Q: Which surface of the target does this binder cover? The target is a FlgN family protein from Rhodomicrobium, and the design is a 76-residue minibinder.

Target: MIDRDKTIGVARVALKRLVRTLDAENKALVALDARHIGEFSAAKTESLLELHHIGISISAQTLPDDLRPLVDLARQKLDLNQWLLLMHLEAARAITATIMHAICDSESDGTYSRSILR

Starting binder: MSDKNKTPFEIIQDIADKIQRQQKTSESIGSSLFKNFKRSELKKAIKILLKKKAAGKLTPLEADSLDVVIEHYNSN

Modelled complex:
């Protein structure tokens, strides 16, 4: 059955939507706004499932010339997204350690009752 | 071109794999922030960091941590 053109069209739409999601998340992360990571993660999960199905549907064809720049753009945005997420993960770990250290310093002052810390 | 010998399936799958890796990173961010602290512990940390701020002893990391912890404490 000839569904190749439809499958390529679906791939184009899915990749464009992924790029829009990544642009929005990357802008938020650059602005040091990590509040919506969960919402962006849900949107990326939808893209992941879509792309898995598209990958199965695309058989022995080469990618159309106009789709390849979109693939390259998505990769570029994903690489930036991964870098920004790793930086935010490191910041989250540093914040957690700072809070833990502050609590421990309070306990060492001798005026603070013993605390169960995890 | 890094895609020269890849099928369209492999190219799309590479993108999907990158997304999946980023999902794991996103989950780790969520699990690293504040889930293991009692509300009373967060309040104590805020008090200590505010005391350091008033004394002019707050490092840039501590200042960022204070802002984030206050926002979280007031939202929960």

A: It covers a long, mostly helical surface where hydrophobic side chains mix with polar ones. Binder helix 1 runs from around target L63 past L78 to A92, while helices 2 and 3 meet the stretch from target A94 to S106. All structures and binding effects here are computed rather than measured, and may be mistaken.

Q: Each step modifies the parent, the best design so far. In helix 1, F9 rests against target G55 and I56. Does F9Y weaken binding, as my colleague thinks?

A: No, predicted binding is comparable, so the parent stays. Tyrosine touches target G55 and S59, and either ring seems to suit.

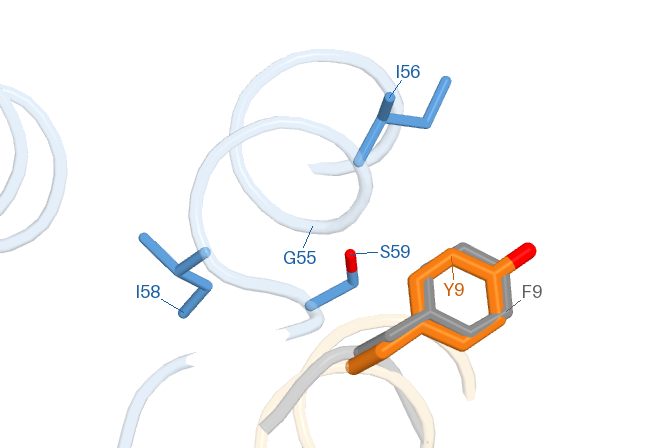
F9Y is shown with the old side chain gray, the new one orange, and target G55, I56, I58 and S59 blue. Throughout, dashed lines are the polar contacts of just the one model drawn; only those that persist from model to model count as bonds in the text.

Q: In helix 3, L61 touches target A94. Is L61M positive, negative or null for affinity?

A: Null, by prediction, and it is not kept. Methionine, also hydrophobic, makes the same contact.

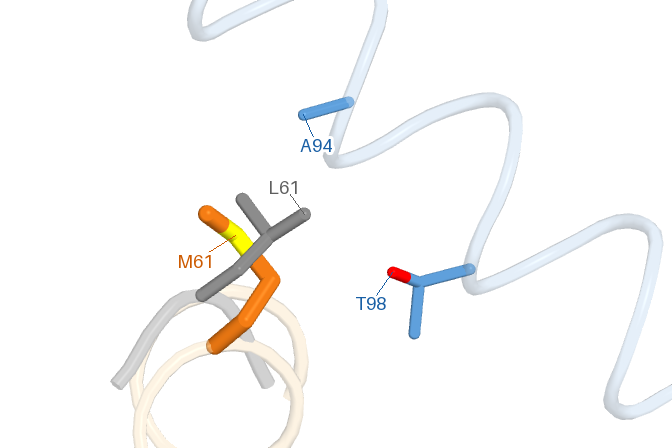
L61M is shown with target A94 and T98.

Q: Consider K38N, at a loop position with no steady target contact. Does it raise, lower or preserve binding?

A: It preserves predicted binding, and K38 stays. Asparagine finds no lasting partner either.

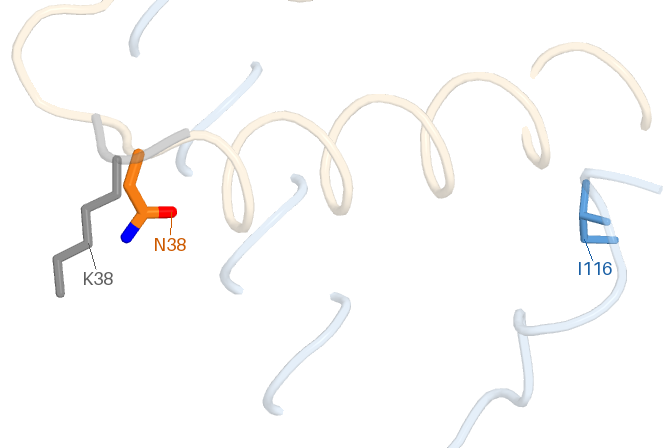
K38N is shown with target I116.

Q: In helix 1, I29 nestles among target I37, L85, H88 and L89. My colleague expects I29D to bind more poorly. Do you?

A: Yes, predicted binding falls, so I29 stays. Aspartate holds none of those contacts, and the binder shifts. This largely hydrophobic patch probably resists burying a charge.

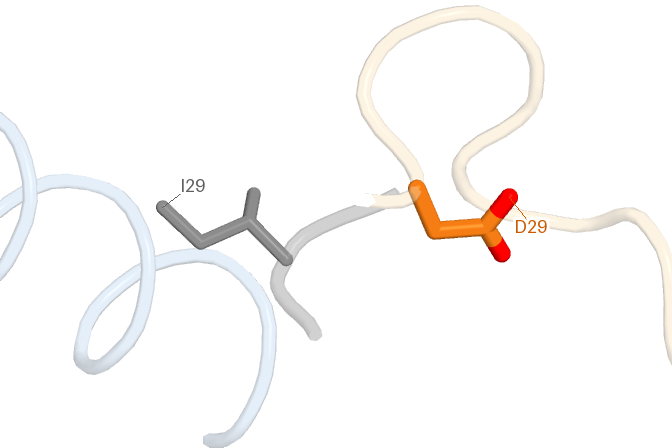
I29D is shown with the old binder laid onto the new pose.

Q: How do you rate I11V, where helix 1 meets target L63 and V71?

A: Null for predicted affinity, leaving the parent unchanged. The shorter valine keeps target V71 but loses L63, a contact that seems dispensable here.

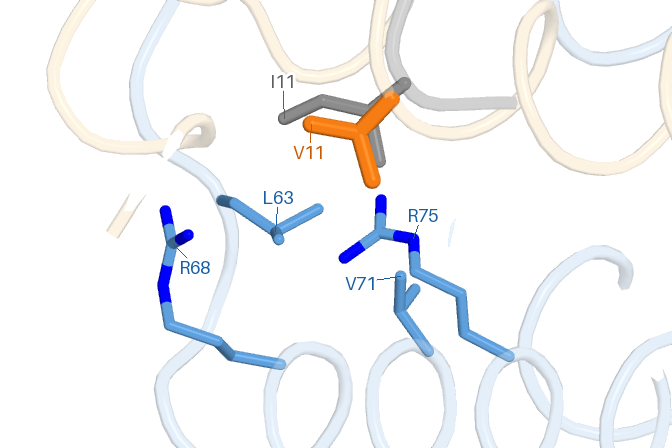
I11V is shown with target L63, R68, V71 and R75.

Q: Farther along helix 1, L33 lies against target A92. What does L33M do?

A: It preserves modelled binding and is not adopted. Methionine covers the same alanine, apparently an even trade.

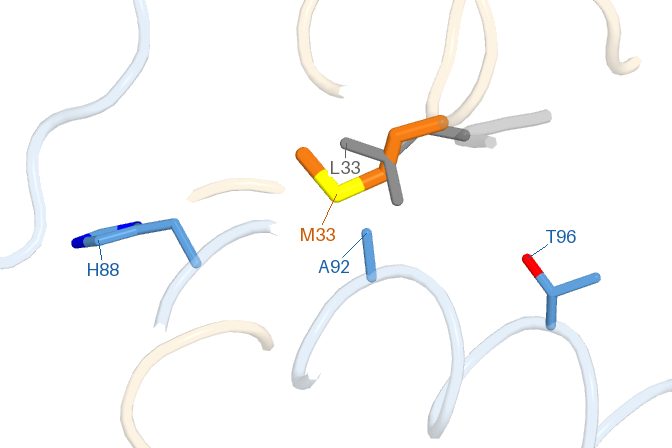
L33M is shown with target H88, A92 and T96.

Q: Next door in the binder, S32 has no stable target contact. Is my colleague right that S32N binds more poorly?

A: No, it is predicted to bind more strongly and becomes the parent. Asparagine has no stable contact either, so local contacts do not explain the gain. Elsewhere, binder L49 picks up target I95 and T98, and helix 3 sits differently, suggesting an indirect effect.

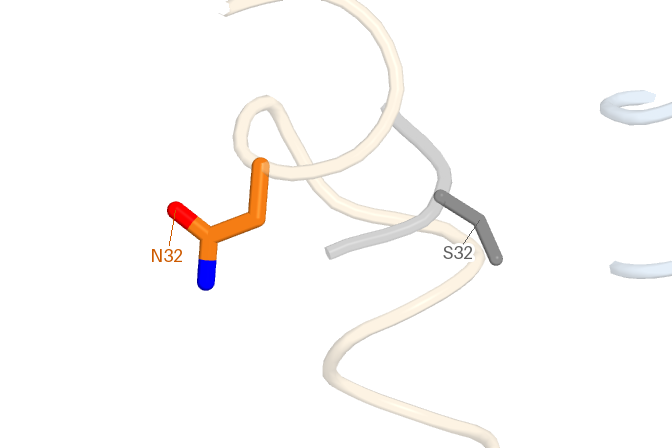
S32N is shown with the old binder laid onto the new pose.

Q: In this parent, L61 lies against target L32, M87 and H88. Is L61N positive, negative or null?

A: Negative, by prediction, so leucine stays. Asparagine leaves that patch, probably being too polar to replace leucine's hydrophobic packing.

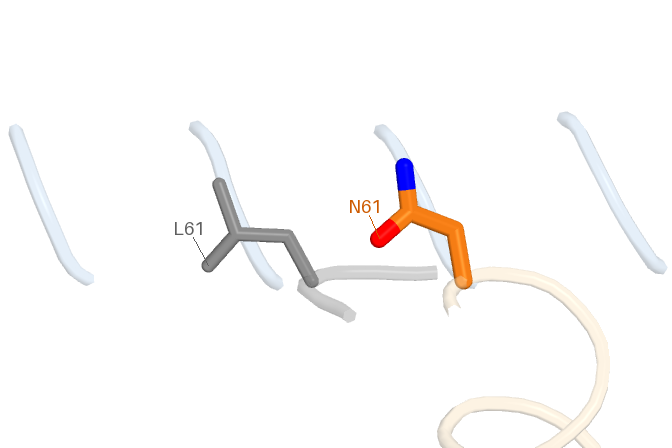
L61N is shown with the old binder laid onto the new pose.

Q: In helix 1, K18 touches target L78 and forms a salt bridge with D79. Does K18E raise, lower or preserve binding?

A: It preserves predicted binding, and K18 stays. Glutamate keeps target L78 but loses the bridge. Binder Q22 gains hydrogen bonds to target K44 and Q82, which may compensate.

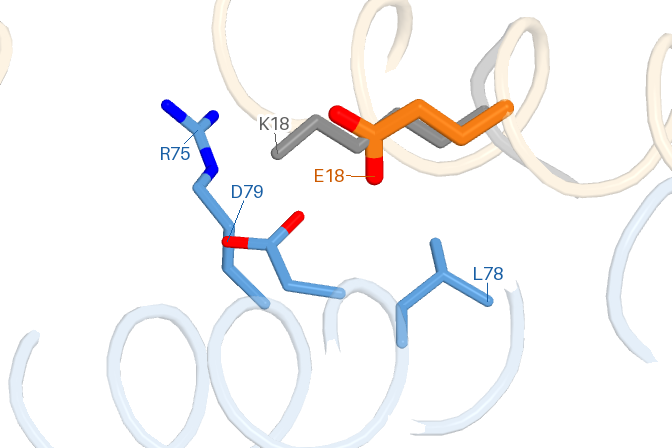
K18E is shown with target R75, L78 and D79.

Q: One turn along, the parent's Q22 hydrogen-bonds to the backbone of target L78 and touches N81, Q82 and L85. My colleague suspects Q22T weakens binding. What is your opinion?

A: It is predicted to bind far more strongly, and Q22T joins S32N in the parent. Threonine hydrogen-bonds to target K44 and keeps Q82 and L85. Nearby, binder D14 gains a salt bridge with target R75, and binder K18 now leans on that arginine too. The shorter side chain may let helix 1 seat better. In this parent, binder N32 also touches target A92 and R93 and hydrogen-bonds to T96.

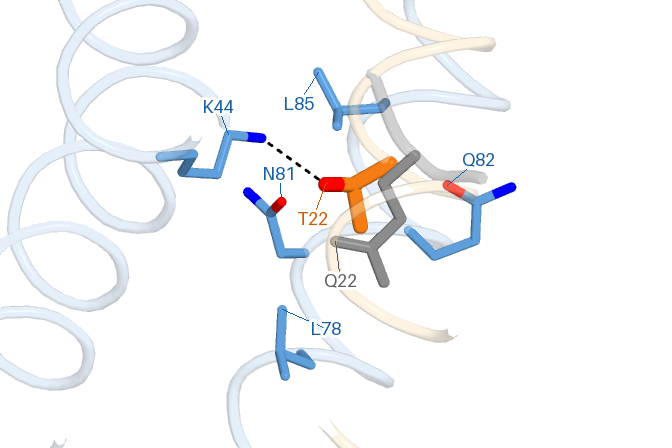
Q22T is shown with target K44, L78, N81, Q82 and L85.

Q: Binder K18 now touches target R75 and L78 while bridging to D79. How does K18E rate on this parent?

A: Strongly negative for predicted affinity, and it is dropped. Glutamate pairs with target R75 but faces the like charge of D79. Since the same substitution is tolerated before Q22T, the new seating may depend more on this lysine.

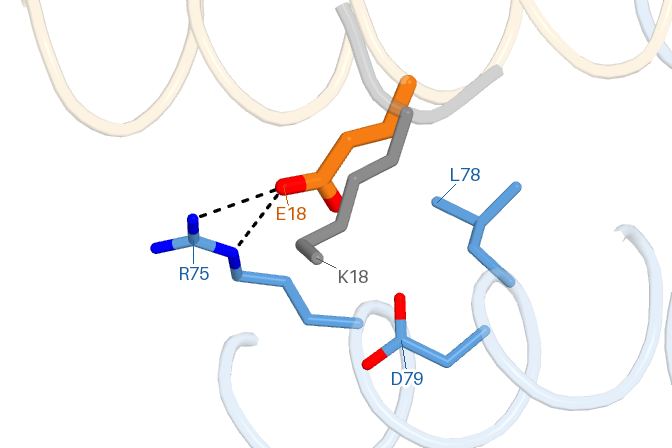
K18E is shown in the T22 binder with target R75, L78 and D79.

Q: Consider A16M in helix 1, where alanine only grazes target L48. Does binding change?

A: Predicted binding holds level, so A16 stays. Methionine reaches target L48, L51 and H52, but extra contact need not bring extra benefit.

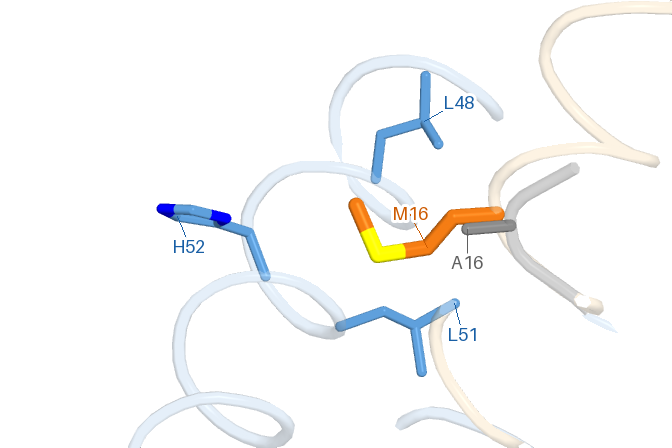
A16M is shown with target L48, L51 and H52.

Q: Binder L61 still sits on target L32, M87 and H88. Does L61Q bind more poorly, as my colleague thinks?

A: Yes, far more poorly by prediction, and it is discarded. Glutamine lands elsewhere, hydrogen-bonding to target T98 and the backbone of A94. Both amides thus abandon a patch that seems to want a hydrophobic side chain.

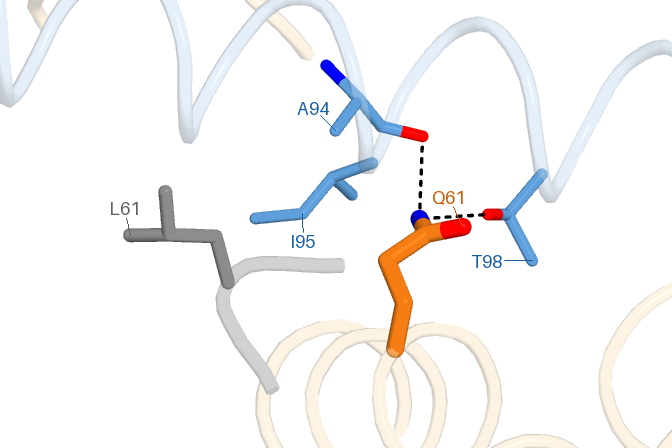
L61Q is shown with target A94, I95 and T98, the old binder laid onto the new pose.

Q: In helix 1, G30 has no consistent target partner. How would you rate G30R?

A: Strongly negative in the predictions, so glycine stays. Arginine only brushes target I37 and G38, while binder L42 and A45 lose target I99. Its bulk may disturb the overall fit.

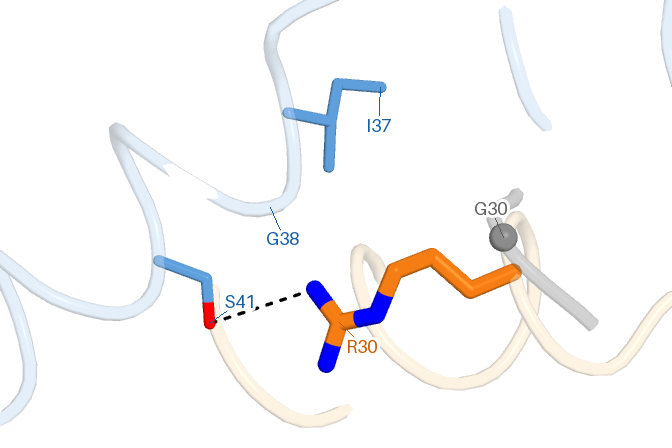
G30R is shown with target I37, G38 and S41.

Q: In helix 2, A45 rests on target I99. Does A45R raise, lower or preserve binding?

A: It lowers predicted binding sharply and is not kept. Arginine touches target I99 and I103, but binder N32 loses contacts. A long, charged side chain probably fits this hydrophobic stretch poorly.

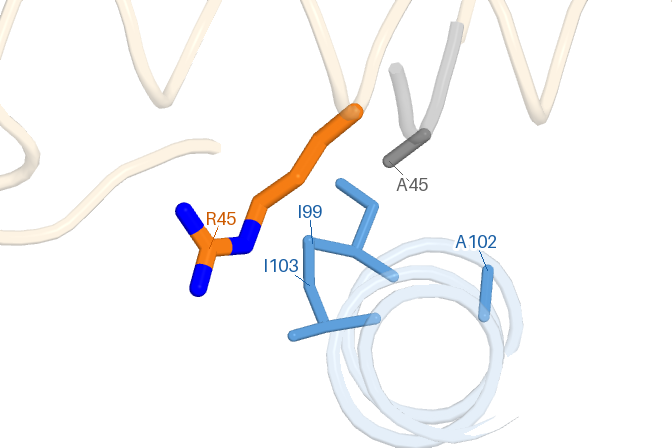
A45R is shown with target I99, A102 and I103.

Q: K18G removes the side chain that meets target R75, L78 and D79. Is my colleague right to expect weaker binding?

A: Yes, predicted binding is far weaker, so lysine remains. Glycine scarcely reaches target L78. The lost packing and salt bridge probably matter in this parent, and glycine may also loosen the helix.

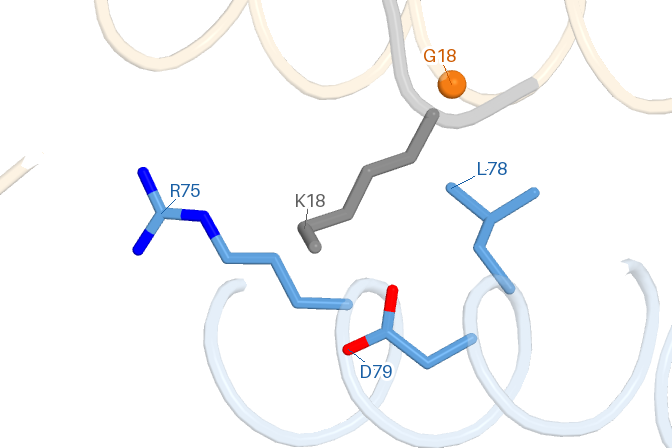
K18G is shown with target R75, L78 and D79.

Q: In a binder loop, K35 only skims target T96 and M100. Is K35L positive, negative or null?

A: Strongly negative for computed affinity, so the parent stands. Leucine makes no lasting contact. Binder N32 loses target A92 and R93, but the local contacts do not explain so large a drop.

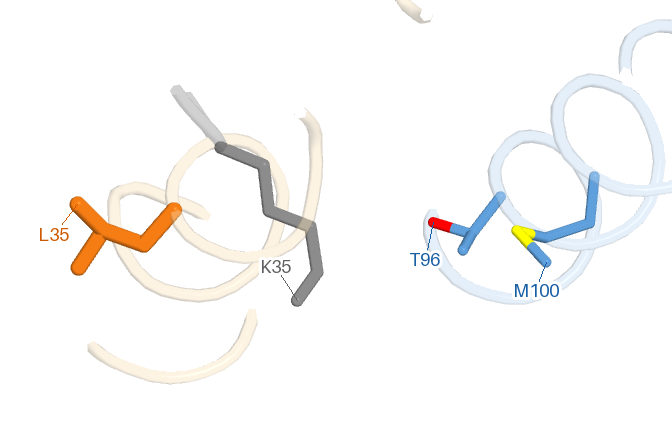
K35L is shown with target T96 and M100.

Q: In helix 3, D64 touches target L32, hydrogen-bonds to the backbone of A34 and pairs with R35, though close to the like-charged D33. What does D64R do?

A: It lowers predicted binding, and D64 stays. Arginine merely grazes target L32, A91 and I95. Losing the salt bridge and hydrogen bond probably outweighs any relief from repulsion.

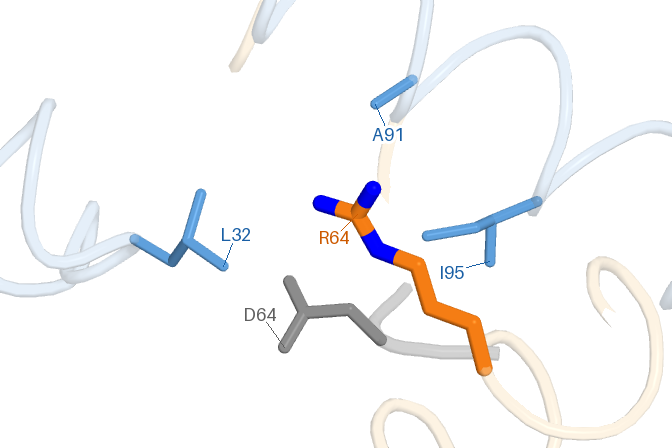
D64R is shown with target L32, A91 and I95, the old binder laid onto the new pose.

Q: Which design comes out best overall?

A: S32N/Q22T, which is predicted to bind far better than the start and has a confidently modelled interface.

Final binder: MSDKNKTPFEIIQDIADKIQRTQKTSESIGSNLFKNFKRSELKKAIKILLKKKAAGKLTPLEADSLDVVIEHYNSN

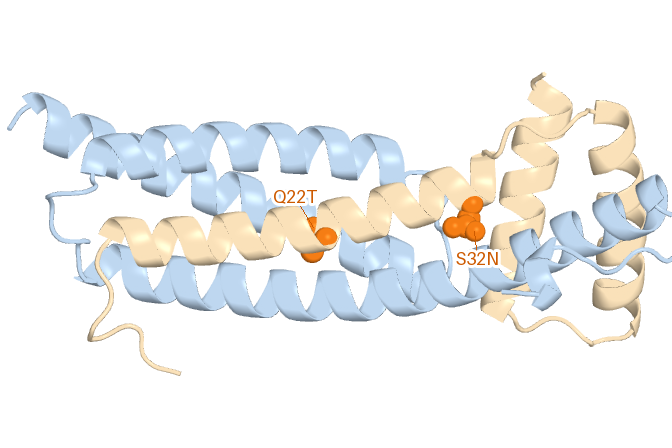
The final complex is shown with the target pale blue, the binder pale orange, and binder T22 and N32 as orange spheres.

Q: What does this target want from a binder?

A: The predictions favor a long helix with a hydrophobic face, including binder I12, I19 and I29, supported by well-placed polar groups. They favor threonine at binder position 22, near target K44, and asparagine at 32, near target T96. With those in place, they favor lysine at binder position 18, opposite target D79.

On the other helices, they favor a small residue at binder position 45 against target I99, a hydrophobic one at 61 against target L32 and M87, and an acidic one at 64 beside target R35.

They disfavor aspartate at binder position 29, arginine at 30, 45 or 64, amides at 61, leucine at 35, and glutamate or glycine at 18 in the final design. Conservative substitutions at 9, 11 and 33 look neutral in the starting binder, though K18E shows that tolerance in one parent need not carry over to the next.